# Fitting a nanobody to a Streptomyces acyl carrier protein

A methionine on a helix marks this site on the target, an acyl carrier protein from Streptomyces. Around it lie leucine and valine side chains, with acidic residues nearby. The binder is a nanobody of 126 residues.

Target sequence: MLVSYQTLAGYVSYHFGIEAETLRPDLTFEDLEMDSLALMELVVVIESETGIQIPDDAGEIGPHTTLAEAAAAVSRIAECAAR

Starting nanobody: DVQLVESGGGLVQAGGSLRLSCAASGFTFDEAIMYWGRQAPGKGREWVSGIVVRSGFKAYASSVKGRFTISRDNAKNTLYLQMNNLKPEDTALYYCVKLDFVRNPVTGGLDRYYYWGQGTQVTVSS

This is the structural model for those sequences.
């Protein structure tokens, strides 16, 4: 299952109250002022919406990760799990 | 009936350590999203740390990162907070918290719902 940038940006906008117009693929979670607690909640939202289980060692999703990189990382996890 | 019972608080000198425990019941612990929160005298509540129990994915507020460690024991349905290098500003009532995301049938999104324990007092003297 592929998680697009647009899908991820929608979760961020809805759950954290960030205007969709301000989101861009090259923004980091730190740029959005999302701390590690917010990132953990985002991971749970992704898992709840998509059914993808994100392991605790998915270090590619952190404060310095861009929205585009996070979408790609989740999509890679989904492709590895889909067999 | 969700029940969250905190223990392990007390009086400690600055630089000291404490380990808090939260005995959980009334839900499937290994599917839970759990937090420690705190409230200092005359202040609002703040989040301290969180964990996705199934995966072990952990998060910390910047004020405690590197000093506090969240963990759990699934066999005992127990959440822990190891607090090292305690400072007077860590003085607070510490709460164990369970987060549920509940589907909003009107919006289709997920809404947050929290269950709070009664808290355990941590007092750090200088």
């Amino acid at each position: 299952m592929l998680v697009s940038y647009q899908t991820l940006a929608g979760y961020v906008s809805y759950h954290f109250g960030i205007e969709a117009e301000t989101l861009r693929p090259d923004l980091t979670f730190e740029d959005l002022e999302m701390d590690s607690l917010a990132l953990m909640e985002l991971v749970v939202v992704i898992e709840s919406e998509t059914g993808i289980q994100i392991p605790d060692d998915a270090g590619e999703i952190g404060p310095h990760t861009t929205l585009a990189e996070a979408a790609a990382a989740v999509s890679r996890i989904a492709e590895c799990a889909a067999r | 009936d969700v029940q969250l019972v905190e223990s392990g608080g007390g009086l400690v000198q600055a630089g000291g350590s404490l380990r808090l425990s939260c005995a959980a019941s009334g839900f499937t612990f290994d599917e839970a999203i759990m937090y420690w929160g705190r409230q200092a005298p005359g202040k609002g509540r703040e989040w301290v740390s969180g964990i996705v129990v199934r995966s072990g994915f952990k998060a910390y507020a910047s004020s405690v990162k590197g000093r506090f460690t969240i963990s759990r024991d699934n066999a005992k349905n127990t959440l822990y907070l190891q607090m090292n290098n305690l400072k007077p500003e860590d003085t607070a009532l510490y709460y164990c918290v369970k987060l549920d995301f509940v589907r909003n049938p009107v919006t289709g999104g997920l809404d947050r719902y929290y269950y709070w324990g009664q808290g355990t007092q941590v007092t750090v003297s200088s």

Every structure and binding change here comes from computer prediction rather than measurement. Numbering runs sequentially along each chain, without an antibody scheme. Substitutions are always in the binder, and each variant is built on and compared with the best design so far, called the reference.

## Y35N+G50K

Problem: The binder's Tyr35, in CDR1, rests on target Leu37 and Met40, which Gly50 in CDR2 only grazes. Which binds more tightly, Y35N+G50K or the reference?

Solution: The reference is predicted to, by far. The variant finds no reliable binding position, so its contacts are unknown. Losing a ring and adding a charge beside hydrophobic residues could both hurt.

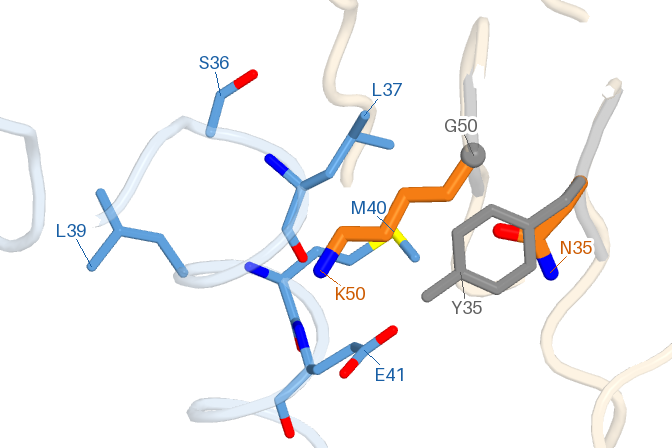
Y35N+G50K laid onto the earlier design's pose near target Leu37 and Met40, with old side chains gray, new ones orange and target residues blue. Here and below, any dashes link polar atoms that lie close in one sampled model; only those that persist from model to model count as bonds in the text.

## I33V+F57W

Problem: Ile33 in CDR1 touches target Val44, while Phe57 in CDR2 lies against target Met40, Val43 and Asp56. Should I worry that I33V+F57W might wreck binding?

Solution: No, predicted binding improves greatly, and this becomes the reference. Val33 still meets Val44, and Trp57 adds target Ile54 and Ile61 to the old contacts. The larger ring probably covers more hydrophobic surface, though either substitution may contribute.

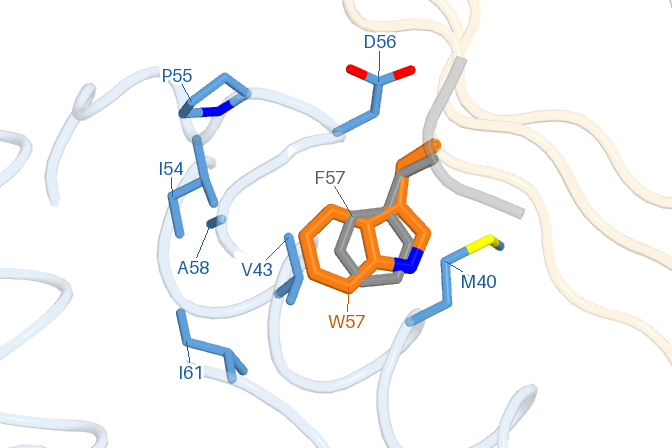
F57W beside target Met40, Val43, Ile54, Asp56 and Ile61.

## V52M+L110S

Problem: Val52 in CDR2 sits on target Met40, and Leu110 in CDR3 on target Ser48 and Glu49. How does V52M+L110S affect recognition?

Solution: Predicted recognition suffers. Met52 additionally reaches target Val43, Val44 and Glu47, but Ser110 makes only glancing contact. The binder's Trp57 leaves Ile54 and Ile61, and its Arg103 loses a salt bridge to Glu49. These losses may outweigh the extra reach.

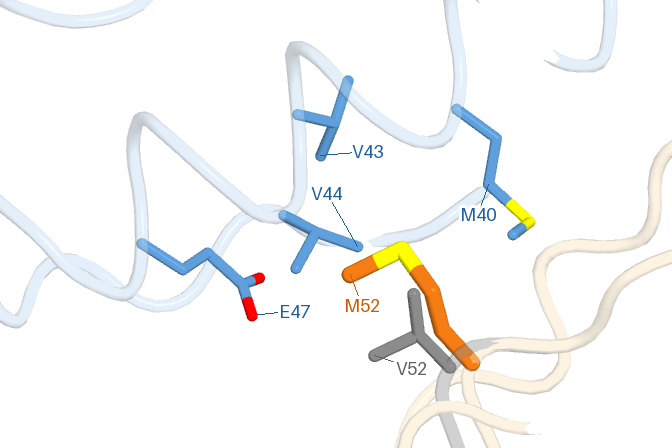
V52M with target Met40, Val43, Val44 and Glu47.

## W57F+Y114H

Problem: Trp57 covers target Met40, Val43, Ile54, Asp56 and Ile61, while Tyr114 in CDR3 brushes target Glu41. Does the binder attach better after W57F+Y114H?

Solution: No, it is predicted to attach far less well. Phe57 falls short of Ile61, His114 has no lasting contact, and the binder's Asp111 loses its hydrogen bond to target Tyr14. The smaller ring is a plausible cause, but Y114H may share the blame.

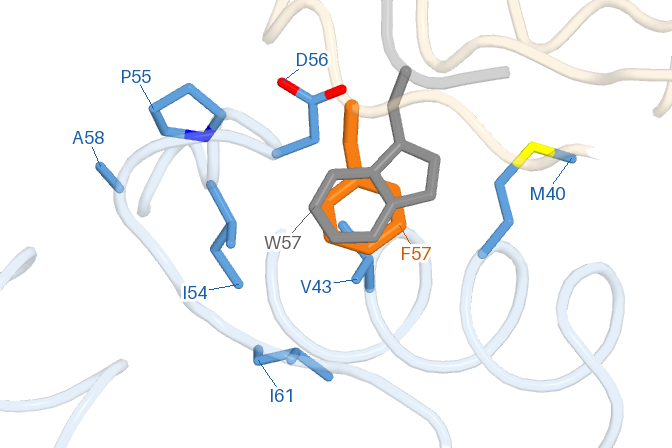
W57F among target Met40, Val43, Ile54 and Ile61.

## F101S+D111S

Problem: In CDR3, Phe101 lies across target Val44, Val45 and Ser48, and Asp111 hydrogen-bonds to target Tyr14. Would F101S+D111S be worth keeping?

Solution: No, predicted binding declines sharply. Ser101 hydrogen-bonds to target Glu41, Ser111 loses steady contact, and the binder shifts position. A small polar side chain seems a poor cover for the valines, and the bond to Tyr14 is gone too.

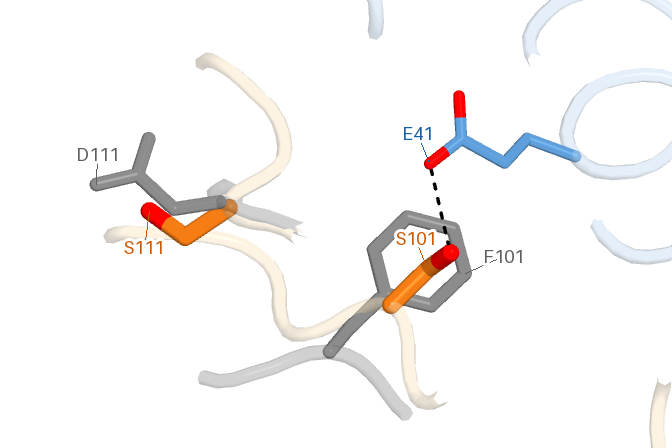
F101S+D111S near target Glu41, with the old binder laid onto the new pose.

## D30S+R112N

Problem: Asp30 in CDR1 has no steady partner. Arg112 in CDR3 forms a salt bridge with target Glu41 and a hydrogen bond to the backbone of target His15. Does D30S+R112N or the reference bind more tightly?

Solution: The variant does, in the prediction, and becomes the reference. Ser30 stays clear of the target, while Asn112 hydrogen-bonds to Glu41. The contacts do not explain the gain, though removing an aspartate might ease repulsion from this acidic target.

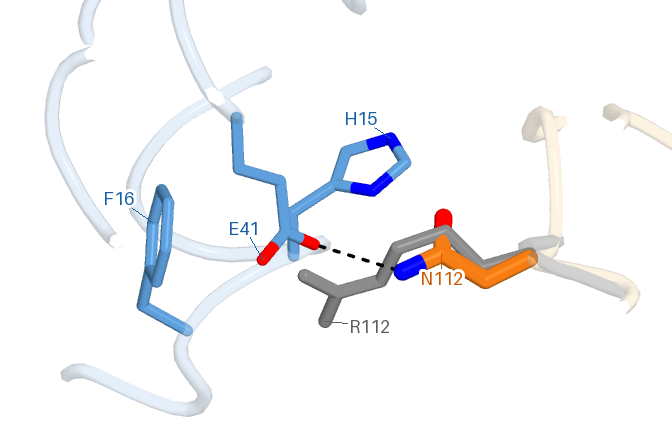
R112N beside target His15, Phe16 and Glu41.

## G56E+D111E

Problem: The binder's Gly56, in CDR2, skims the target's Asp56, and binder Asp111 hydrogen-bonds to target Tyr14. Is G56E+D111E a threat to binding?

Solution: Yes, binding is predicted to worsen greatly. Glu111 keeps the bond and also leans on Tyr14, while Glu56 hardly meets the target. Contacts leave the loss unexplained, but the CDR2 loop may need glycine's backbone freedom.

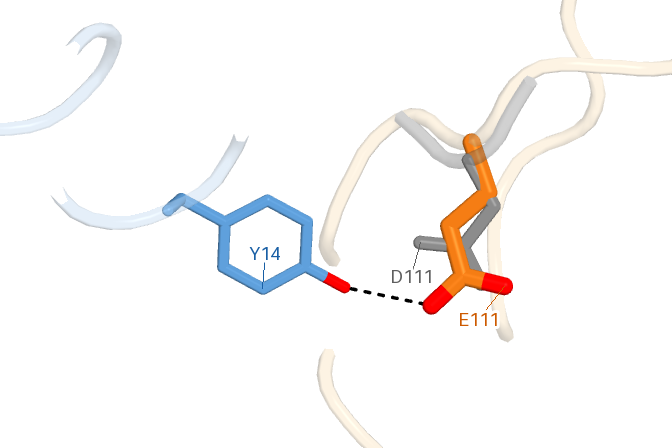
D111E next to target Tyr14.

## Y35G+R103N

Problem: Tyr35 covers target Leu37 and Met40, and Arg103 in CDR3 pairs with target Glu49. What does Y35G+R103N do to recognition?

Solution: Modelled recognition suffers badly. Gly35 holds no steady contact, Asn103 only brushes target His15, and the binder settles differently. Removing both a hydrophobic contact and a salt bridge probably leaves too little to hold the original position.

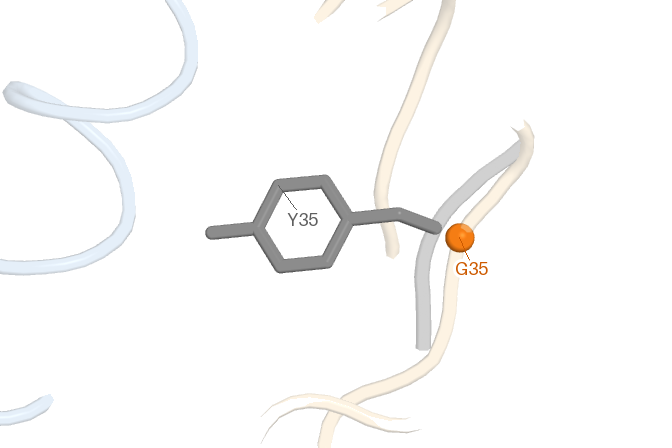
Y35G with the old binder laid onto the new pose and no target residue close enough to draw.

## V52I+F101L

Problem: Val52 touches target Met40, and Phe101 touches target Val44, Val45 and Ser48. Could you say whether V52I+F101L helps the binder attach?

Solution: Yes, it is predicted to attach better, and this becomes the reference. Ile52 extends to target Val43 and Val44 while holding Met40. Leu101 gives up Ser48 but keeps Val44 and Val45. Isoleucine may fill spare room without the disturbance seen in the methionine variant, although the two substitutions cannot be credited separately.

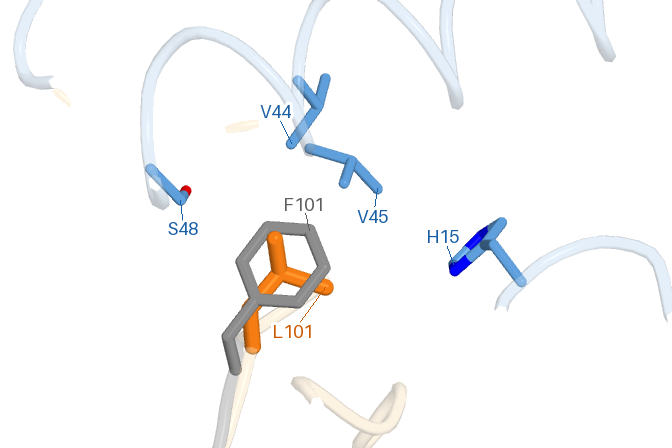
F101L against target Val44, Val45 and Ser48.

## Y35D+N112F

Problem: Tyr35 lies on target Leu37 and Met40, while Asn112 now only grazes target His15. If Y35D+N112F were adopted, would binding benefit?

Solution: No, computed binding falls steeply. Phe112 settles against target Glu41 and Val45, but Asp35 scarcely reaches Met40, and binder Leu101 loses Val45. A short, charged side chain probably cannot replace the ring on this hydrophobic patch.

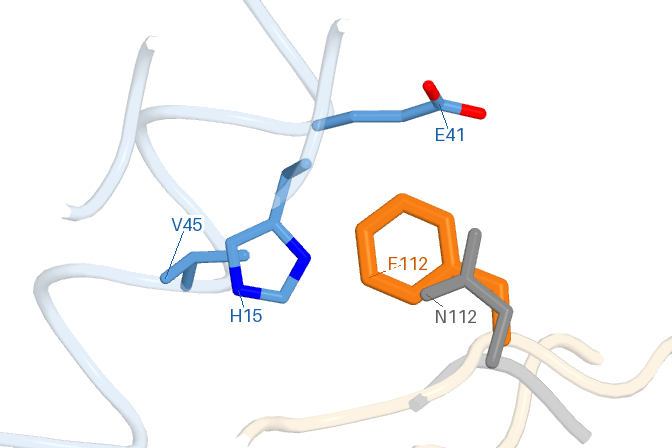
N112F near target His15, Glu41 and Val45.

## S55K+G109L

Problem: Ser55 in CDR2 lightly touches target Ile54 and Asp56, and Gly109 in CDR3 skims target Tyr14. Compare S55K+G109L with the reference: which binds more tightly?

Solution: The reference is predicted to. Lys55 gains a salt bridge to target Glu47 and a hydrogen bond to the Ile54 backbone, and Leu109 meets target Tyr11 and Tyr14. However, binder Ile52, Arg54 and Trp57 lose target Val43, Gln53 and Pro55, respectively. The new contacts seem to come at the expense of CDR2's fit.

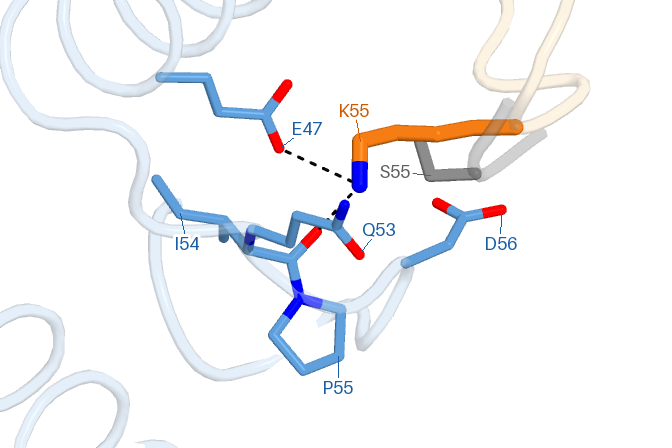
S55K with target Glu47, Ile54 and Asp56.

## L99V+N112R

Problem: In CDR3, Leu99 just reaches target Val44, and Asn112 just reaches target His15. Should I be concerned about L99V+N112R?

Solution: Yes, predicted binding drops a long way. Arg112 regains its salt bridge with target Glu41, but Val99 has no steady contact and binder Thr107 loses its hold on target Tyr14. Either substitution might reshape CDR3, and the restored charge pair does not make up the loss.

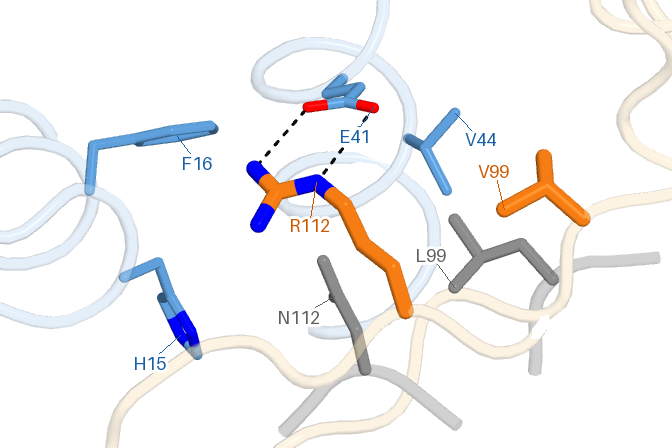
L99V+N112R near target His15, Glu41 and Val44.

## V33T+I51W

Problem: Val33 rests on target Val44, and Ile51 in CDR2 has slight contact with target Met40. Can you help me understand the effect of V33T+I51W on recognition?

Solution: Recognition is predicted to be much poorer. Thr33 and Trp51 touch the target much as their predecessors do, so contacts offer no explanation. A hydroxyl may be unwelcome against Val44, or tryptophan may crowd the nanobody's own structure.

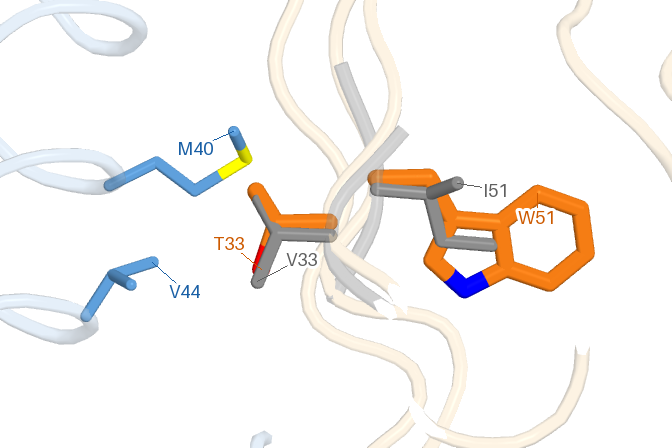
V33T+I51W beside target Met40 and Val44.

## G56R+G109V

Problem: Binder Gly56 and Gly109 sit at the edges of target Asp56 and Tyr14, respectively. Is attachment better after G56R+G109V?

Solution: No, modelled attachment is far weaker. Arg56 forms no salt bridge. Val109 presses on Tyr14, but binder Thr107 loses its hydrogen bond there and Trp57 loses target Ile61. Since both charges fare poorly at binder position 56, loop shape may matter more than charge.

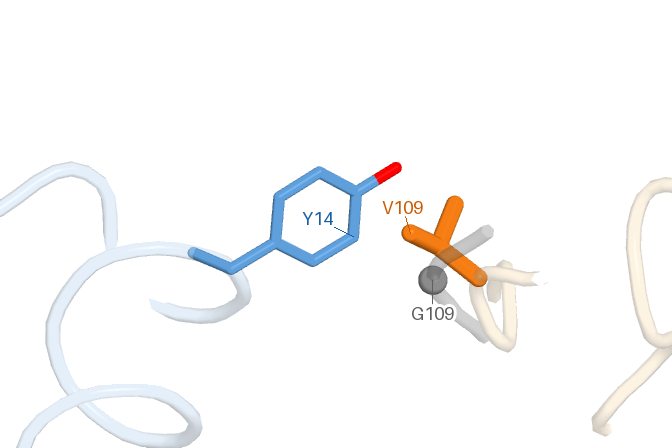
G109V next to target Tyr14.

## W57F+L101F

Problem: Trp57 spans target Met40, Val43, Ile54, Pro55, Asp56 and Ile61, while Leu101 covers target Val44 and Val45. Is W57F+L101F worth adopting?

Solution: No, predicted binding declines greatly. Phe101 regains target Ser48, but Phe57 lets go of Ile54, Pro55 and Ile61. Phe101 is present in earlier improved designs, so the smaller ring at 57 is the likelier main cause.

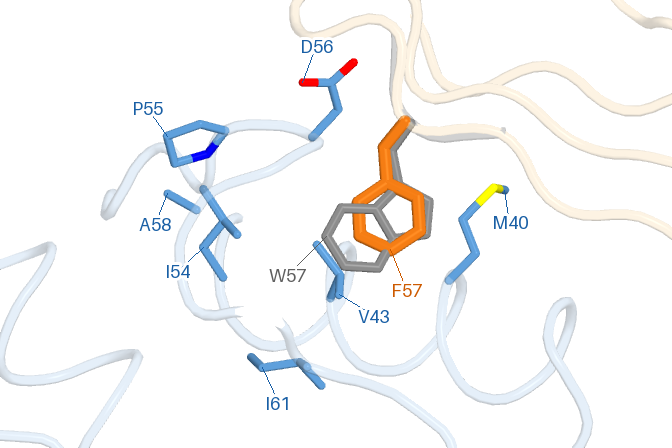
W57F near target Met40, Ile54, Pro55 and Ile61.

## G56Y+W57F

Problem: Binder Gly56 grazes target Asp56, and Trp57 bridges from target Met40 and Val43 to the loop carrying Ile54 and Ile61. Which holds on more tightly, G56Y+W57F or the reference?

Solution: The reference does, in the prediction. Tyr56 adds no real contact, and Phe57 keeps only Met40, Val43 and Asp56. A neighboring ring apparently cannot supply tryptophan's reach.

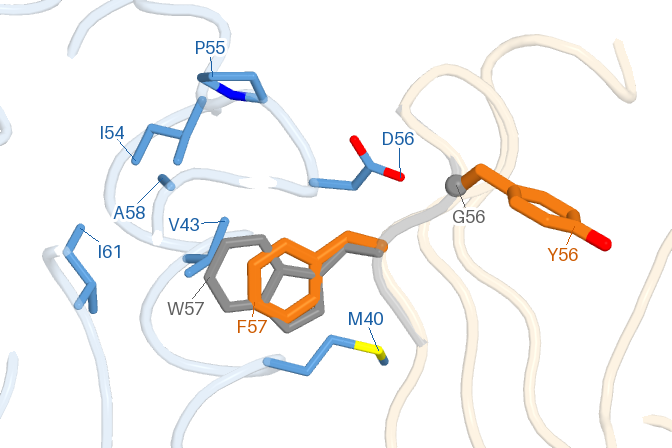
G56Y+W57F with target Met40, Val43, Ile54, Asp56 and Ile61.

## G109K+Y114S

Problem: Gly109 lightly touches target Tyr14, and Tyr114 lightly touches target Glu41. Might G109K+Y114S wreck binding?

Solution: Yes, binding is expected to be far worse. Lys109 lies against Tyr14 and hydrogen-bonds to it through the backbone, while Ser114 loses touch. The binder shifts, pulling Ile52 off target Met40. The original residues may support CDR3's shape despite their faint contacts.

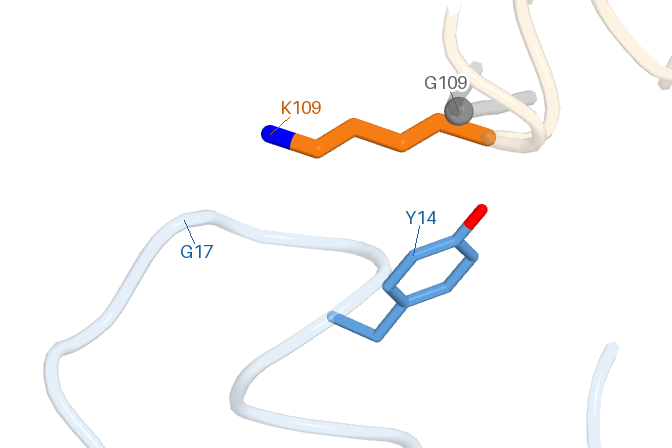
G109K near target Tyr14 and Gly17, with the old binder laid onto the new pose.

## What the target wants from a binder

The best design combines I33V+F57W, D30S+R112N and V52I+F101L. It is predicted to bind far better than the starting nanobody, with a confidently modelled interface.

Final sequence: DVQLVESGGGLVQAGGSLRLSCAASGFTFSEAVMYWGRQAPGKGREWVSGIIVRSGWKAYASSVKGRFTISRDNAKNTLYLQMNNLKPEDTALYYCVKLDLVRNPVTGGLDNYYYWGQGTQVTVSS

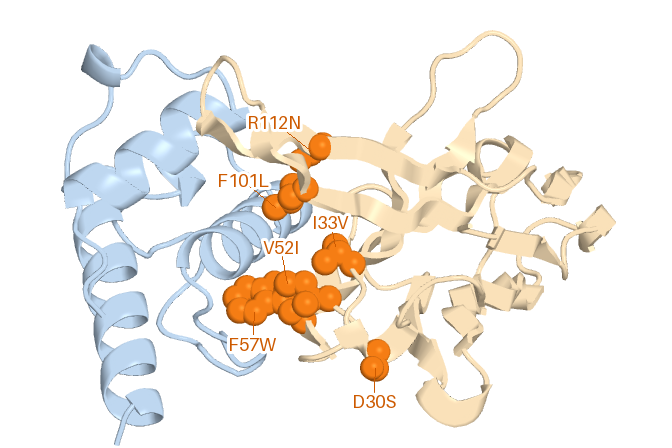
The whole final complex, with the target pale blue, the binder pale orange and side chains that differ from the start as orange spheres.

The predictions favor hydrophobic cover for target Leu37, Met40, Val43, Val44 and Val45. The binder supplies this with an aromatic ring at Tyr35, small Ala59, and branched side chains at Val33, Ile52 and Leu101. Tryptophan is favored over phenylalanine at 57, where it also reaches target Ile54, Pro55 and Ile61.

Around this center, the favored design pairs Arg103 with target Glu49, hydrogen-bonds Thr107 and Asp111 to target Tyr14, and rests Leu110 on target Ser48 and Glu49. The backbone of framework Tyr60 bonds to target Ser36.

Because substitutions come in pairs, single-position preferences remain inferences. The predictions argue against small or polar replacements at binder positions 35 and 101, against replacing Gly56, Gly109 or Tyr114, and against adding salt bridges or bulk at the rim when established contacts are lost in exchange.